The surface covered by this binder is made mostly of loops, with short stretches of helix and strand, and it is rich in glycine. It belongs to an NlpC/P60 domain-containing protein from Kocuria, and the binder is a 78-residue minibinder that meets it with two helices. All structures and binding effects here are inferred by computation, not measured.

Target sequence: MQAAPQPAVKQAPAPKPAVQAAPAAERTVAPQSSASGKGATISSAALGQLGVGQDCTALVTNALRAAGINHHGWPASYLSLGTQVSAGQAKPGDLVYYADGGMGSAHIGVYIGGGKAVHGGWNGGTTVIDSVNVGSGPIYVRVR

Starting binder, the initial lead: SRKEELLRKYDENFSKLFRLRRELFRRRRDLAAAQAAAPGAGGGEEIRQMQEEIQMYEEELKKLQAVLAELERQMAAA

Co-folded model of the target and the binder:
Amino acid sequence: MQAAPQPAVKQAPAPKPAVQAAPAAERTVAPQSSASGKGATISSAALGQLGVGQDCTALVTNALRAAGINHHGWPASYLSLGTQVSAGQAKPGDLVYYADGGMGSAHIGVYIGGGKAVHGGWNGGTTVIDSVNVGSGPIYVRVR
Amino acid sequence: SRKEELLRKYDENFSKLFRLRRELFRRRRDLAAAQAAAPGAGGGEEIRQMQEEIQMYEEELKKLQAVLAELERQMAAA
């Protein structure tokens, strides 16, 4: 899938406190990237479930749990976990809700970028990557 | 609570839907294989029986979808 190469040769944190020389505004404080950090975690956790036999809500619940969010419910209930974003602003880890996933019932999945999502309950009940543009079309939710 | 009870019922019926969709997927795959093994026949007692079973499961699927849609409405109202 998207196995990005890791430039991790330098793993030890530089013991230099950057606050001293550079503009200290670049230093991260508190969980400032919770929204962006959660997206990467959710996306990665969804991709880690490929091939698992499960329904769509189980996929999303498990992906959210990896990001520290404990929620399980019907597909529309996941809309309360964040704010809707446009398709042009969608990013990996956003949830994608469908009033009809293409099989006569509501559906929820995890956007992974490039017009694709991880879908649970697909192709006979498994977890796969397919187009984000299925069924009634996606509503994207940025998880808080 | 009321929402927890409705969610439990939803999970139970959604699990049934999931298993039924898996069964339908398998049966549709088996039907396609049987039809490919007998090109031009289109019908035979075995293929006809497979088609009838699939239709029965499809009707059952529609009933489950209606149950789940009703549970969603109840959970949204609760």

Every substitution is made in the binder, on the current lead.

## Variant 1

Q: Binder Leu7, in the first helix, rests against target Gly73, while Arg29 and Lys62 have no stable partners. Which way does predicted affinity move with L7D, R29Q and K62R?

A: Upward, and this variant becomes the current lead. Asp7 only grazes target Trp74, and Gln29 and Arg62 remain free. The binder shifts, adding target Gly121 to the contacts of its Phe18. That new seating may explain the gain, but no single substitution can be credited.

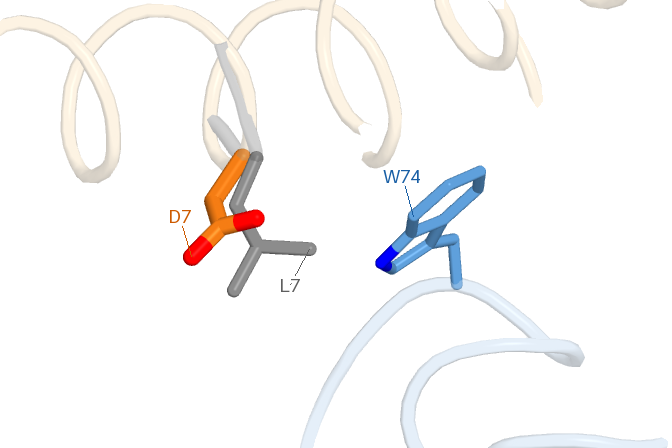
L7D near target Trp74, with the earlier binder overlaid on the new pose; old side chains are gray, new ones orange and target residues blue. Only one of the repeated predictions is pictured each time, with dashes for its possible hydrogen bonds; some don't hold up in repeat predictions, and the text doesn't count them.

## Variant 2

Q: Binder Phe14 lies on target Asp55 and Cys56. Binder Arg21 packs against target Met103 and hydrogen-bonds to its backbone and to Ser105, while Arg19 has no regular partner. Would predicted binding suffer with F14Y, R19M and R21M?

A: Yes, badly, and no reliable pose emerges. Methionine cannot reproduce arginine's hydrogen bonds, a plausible cause, though the added hydroxyl at position 14 could also interfere.

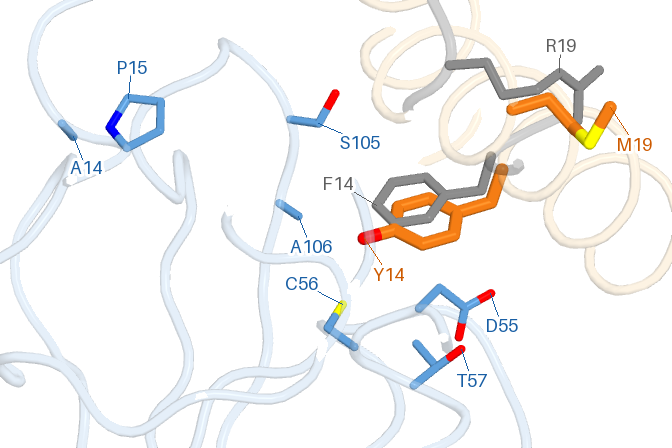
F14Y and R19M, with target Asp55, Cys56 and Ser105.

## Variant 3

Q: Binder Tyr10 leans on target Trp74 and Pro75, Leu17 brushes target Ser105, and Phe18 covers target Gln54, Asp55, Gly121 and Gly125. Is the binder expected to attach better after Y10H, L17Q and F18W?

A: No, far less well, and its placement becomes uncertain. Histidine offers a smaller, more polar ring and tryptophan a bulkier one, so either could spoil the fit.

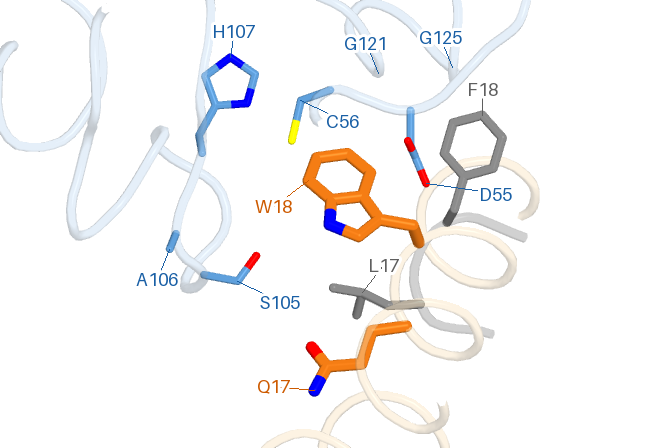
F18W and L17Q, with target Asp55, Ser105, Gly121 and Gly125.

## Variant 4

Q: Alongside Tyr10 and Phe18, the binder's first helix presents Phe25, which lies on target Asn123 and Gly124. What is the predicted effect of Y10R, F18E and F25N?

A: Negative, strongly so, with no dependable pose. Three packing rings give way to polar groups that are costly to bury, and Glu18 might also repel target Asp55.

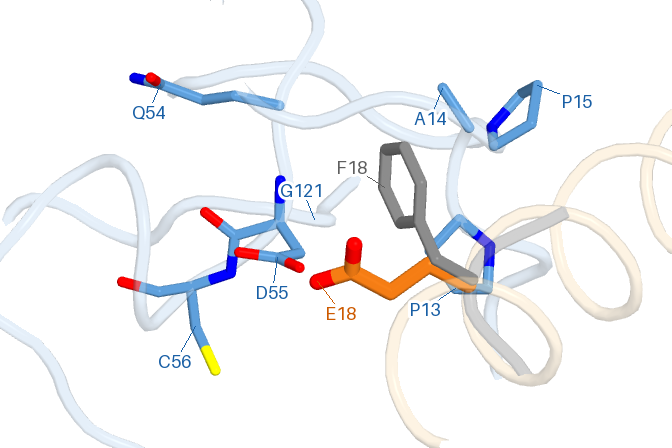
F18E overlaid on the lead's pose, near target Gln54, Asp55 and Gly121.

## Variant 5

Q: Binder Phe18 sits where the target's Gln54–Asp55 loop meets strand residues Gly121 and Gly125. With F18W alone, is the variant predicted to bind more tightly than the current lead?

A: No, much more weakly, and it finds no convincing position. The larger double ring probably does not fit here. This substitution would suffice to explain variant 3.

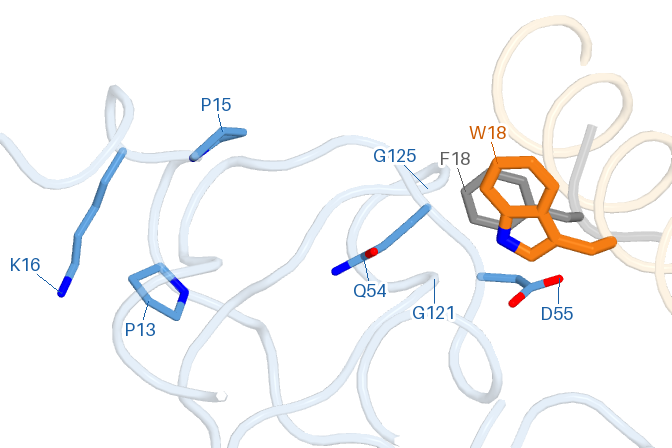
F18W with target Gln54, Asp55, Gly121 and Gly125.

## Variant 6

Q: Binder Arg22 touches target Gly124, whereas Leu20 and Arg28 make no lasting contact. In which direction do L20W, R22Q and R28Y move computed affinity?

A: Sharply downward, leaving the pose in doubt. The shorter glutamine may lose the contact with Gly124, or the new rings may disturb the binder itself. The contacts do not settle which.

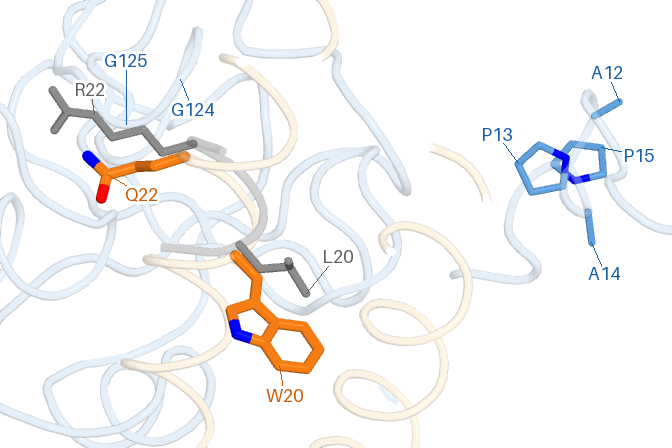
R22Q and L20W, with target Gly124 and Gly125.

## Variant 7

Q: Binder Tyr10 and, from the second helix, Met75 both press on target Trp74. Binder Glu23 has no steady partner. Would Y10E, E23D and M75A harm predicted binding?

A: Yes, severely, and no trustworthy arrangement is found. Glutamate and alanine offer much less nonpolar surface, probably leaving the target's tryptophan poorly covered.

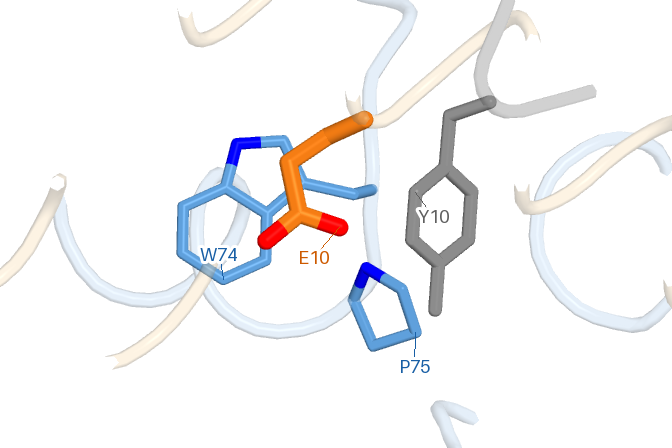
Y10E beside target Trp74 and Pro75.

## Variant 8

Q: Binder Arg21 reaches the target loop bearing Met103 and Ser105, hydrogen-bonding to both. Does the modelled binder attach better after R21G alone?

A: No, far worse, without a clear pose. Glycine removes the side chain's hydrogen bonds and packing together, and may also loosen the helix.

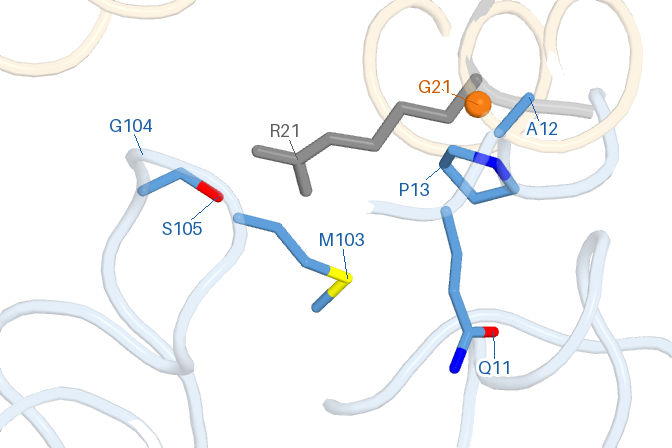
R21G overlaid on the lead's pose, near target Met103, Gly104 and Ser105.

## Variant 9

Q: Binder Phe18 spans the target patch around Asp55 and Gly121, while Leu24 and Ala76 have no consistent contacts. What is the expected effect on binding of F18M, L24A and A76E?

A: Strongly negative, with the binder's position unresolved. Flexible methionine may be a poor replacement for a flat ring lying on glycines, although the other substitutions could contribute.

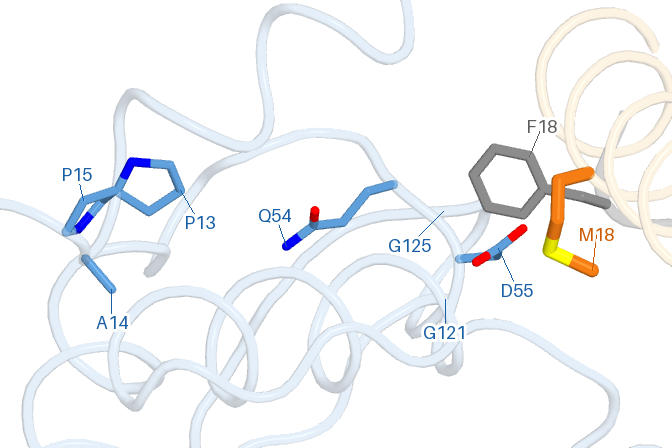
F18M with target Gln54, Asp55, Gly121 and Gly125.

## Variant 10

Q: Binder Tyr10 and Glu72 both contact target Trp74, and Leu20 has no regular target partner. Do Y10M, L20G and E72A give tighter predicted binding than the current lead?

A: No, far weaker, and no pose can be trusted. Two contacts with the tryptophan change at once, and a glycine in mid-helix could destabilize the binder besides.

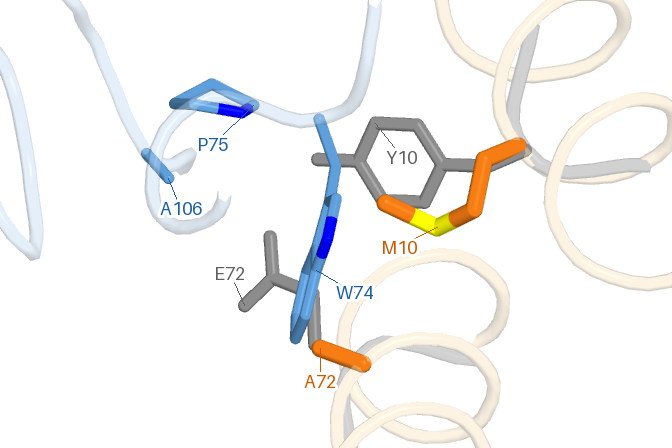
Y10M and E72A overlaid on the lead's pose, near target Trp74 and Pro75.

## Variant 11

Q: The ring of binder Tyr10 meets the rings of target Trp74 and Pro75. Where does predicted affinity go with Y10D alone?

A: Steeply down, and the pose is unreliable. Short, charged aspartate presumably cannot supply the broad face that tryptophan and proline favor. The earlier losses involving position 10 agree, but this variant isolates it.

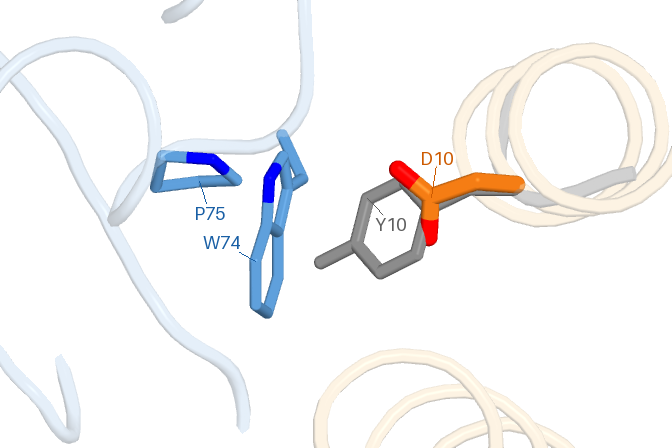
Y10D overlaid on the lead's pose, beside target Trp74 and Pro75.

## Variant 12

Q: Binder Phe25 lies along the target's Asn123–Gly124 loop. Would computed binding suffer with F25M alone?

A: Yes, greatly, with no credible placement. Methionine keeps the nonpolar character, so shape seems to matter: glycine leaves backbone exposed, and a flat ring can lie closely against it.

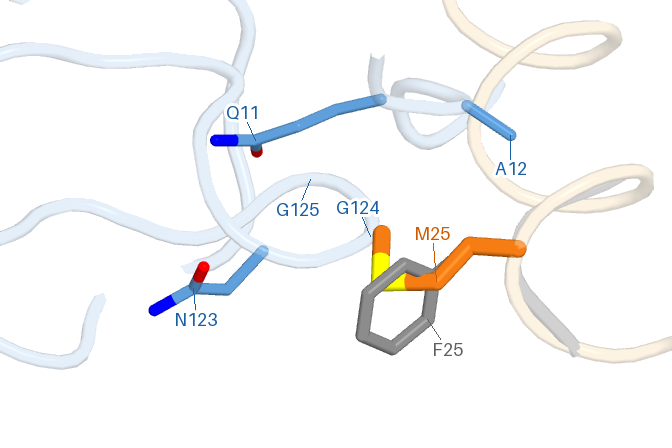
F25M overlaid on the lead's pose, near target Asn123, Gly124 and Gly125.

## Variant 13

Q: Binder Arg21 holds target Met103 and Ser105, Phe25 covers target Asn123 and Gly124, and Glu23 is unengaged. Is attachment predicted to improve after R21E, E23K and F25L?

A: No, it is much poorer, and the pose is unsettled. Glutamate cannot donate arginine's hydrogen bonds, and leucine lacks a ring. Either could be enough.

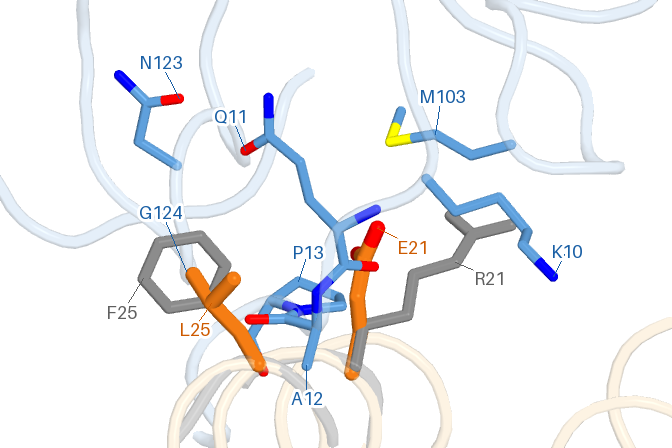
R21E and F25L overlaid on the lead's pose, near target Met103, Asn123 and Gly124.

## Variant 14

Q: Binder Leu17 skims target Ser105, while Arg21 and Phe25 engage the target loops around Met103 and Gly124. How do L17D, R21I and F25T affect modelled binding?

A: Negatively, by a wide margin, with no firm pose. Isoleucine and threonine probably cannot replace the hydrogen bonds and the ring, and aspartate and threonine are also poor helix formers.

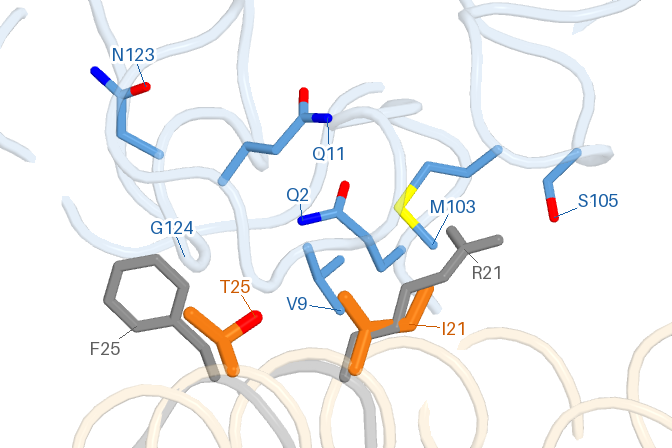
R21I and F25T, with target Met103, Ser105, Asn123 and Gly124.

## Variant 15

Q: Binder Met75, near the end of the second helix, packs against target Trp74. Is the M75L variant predicted to bind more tightly than the current lead?

A: Yes, much more tightly, and it becomes the current lead. Leu75 meets the same tryptophan, so no new partner explains the gain. Leucine is less flexible and favors helices, which may give a steadier nonpolar fit.

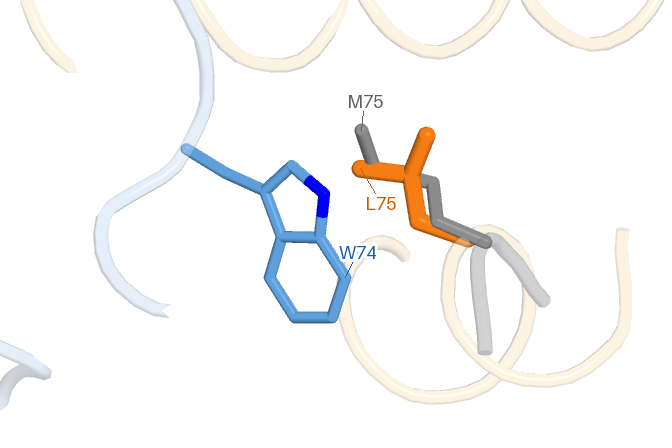
M75L beside target Trp74.

## Variant 16

Q: Binder Phe25 rests on target Asn123 and Gly124. In the second helix, Gln65 hydrogen-bonds to the backbone of target Met103 and touches Gly104, while Leu61 has no stable target contact. Which way do F25Y, L61I and Q65V move predicted affinity?

A: Upward, and all three pass into the current lead. Tyr25 keeps both contacts, consistent with a need for a ring. Val65 still touches Gly104 but loses the hydrogen bond, which therefore appears dispensable. Ile61 stays off the target. The gain cannot be assigned to any one substitution.

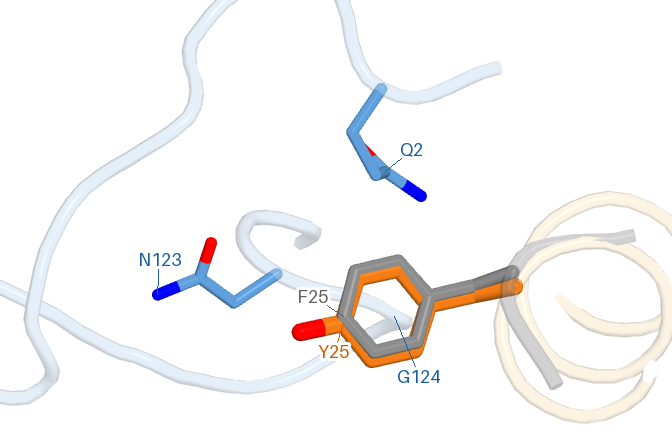
F25Y with target Gln2, Asn123 and Gly124.

## Variant 17

Q: Binder Arg21 bonds to target Met103 and Ser105, Tyr25 lies on target Asn123 and Gly124, and Glu72 touches target Trp74. Would R21K, Y25S and E72Q hurt expected binding?

A: Yes, heavily, and the pose becomes doubtful. Lysine keeps the charge but lacks arginine's fan of hydrogen-bond donors. Losing the ring at position 25 could explain the result by itself, however.

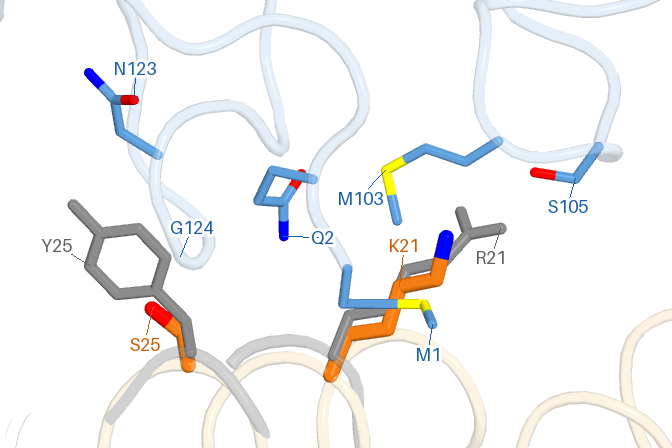
R21K and Y25S overlaid on the lead's pose, near target Met103, Ser105, Asn123 and Gly124.

## Variant 18

Q: Binder Phe14 covers target Asp55 and Cys56, Tyr25 the target's Asn123–Gly124 loop, and Leu75 target Trp74. Does the computed binder attach better after F14L, Y25N and L75K?

A: No, far less well, and it cannot be placed with confidence. Two rings disappear and a nonpolar contact acquires a charge, so the damage may be shared.

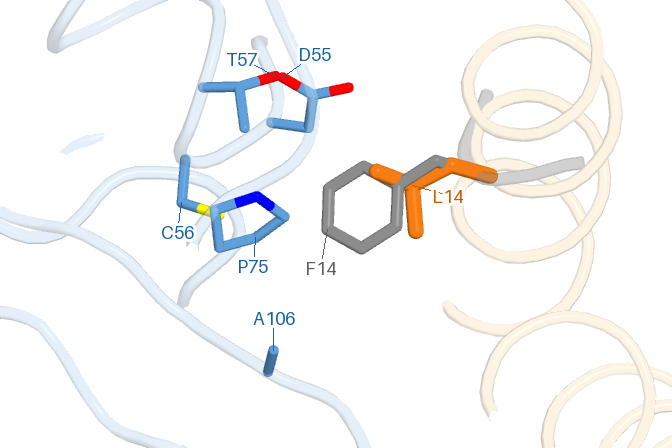
F14L overlaid on the lead's pose, near target Asp55, Cys56 and Thr57.

## Variant 19

Q: Binder Pro39 lies in the loop joining the helices and has no persistent target contact. What is the predicted effect of P39G?

A: Neutral, and the current lead stays. Gly39 makes no steady contact either, so any added flexibility is probably too far from the interface to matter.

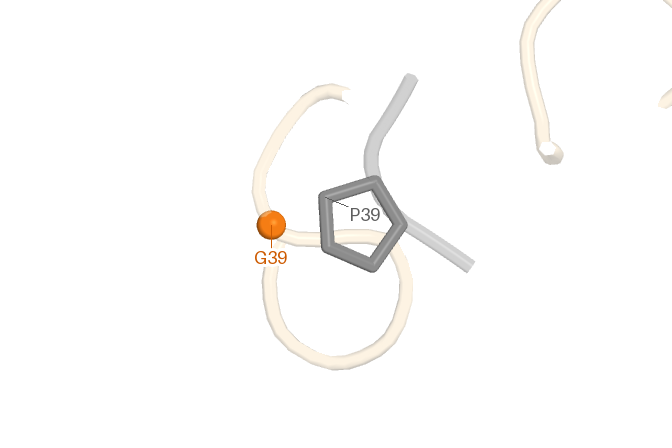
P39G, with no target residue close enough to be drawn.

## What the target favors

The best design is variant 16, which carries L7D, F25Y, R29Q, L61I, K62R, Q65V and M75L. It has a confidently modelled interface and is predicted to bind far better than the start.

Its sequence: SRKEELDRKYDENFSKLFRLRRELYRRRQDLAAAQAAAPGAGGGEEIRQMQEEIQMYEEEIRKLVAVLAELERQLAAA

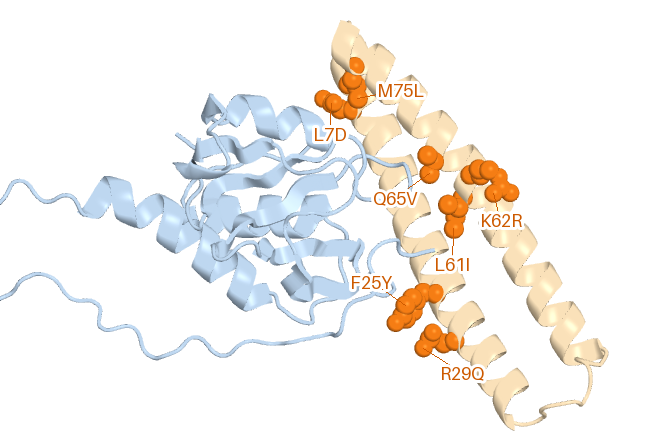
The final complex, with the target pale blue, the binder pale orange and side chains that differ from the start as orange spheres.

The predictions favor a row of aromatic rings on the binder's first helix: Tyr10 against target Trp74 and Pro75, Phe18 over target Gln54, Asp55, Gly121 and Gly125, and tyrosine or phenylalanine at 25 on target Asn123 and Gly124. They also favor Arg21, donating hydrogen bonds to target Met103 and Ser105. Single substitutions support all four positions. On the second helix, leucine at 75 suits target Trp74 better than methionine, and valine at 65 is accepted against target Gly104.

Binder Phe14, Arg22 and Glu72 seem worth keeping, though they change only alongside other residues. The hydrogen bond from binder Asp11 to target His72 persists but is untested.

The predictions argue against replacing the rings with polar or non-aromatic side chains, enlarging position 18 to tryptophan, or giving up the arginine at 21.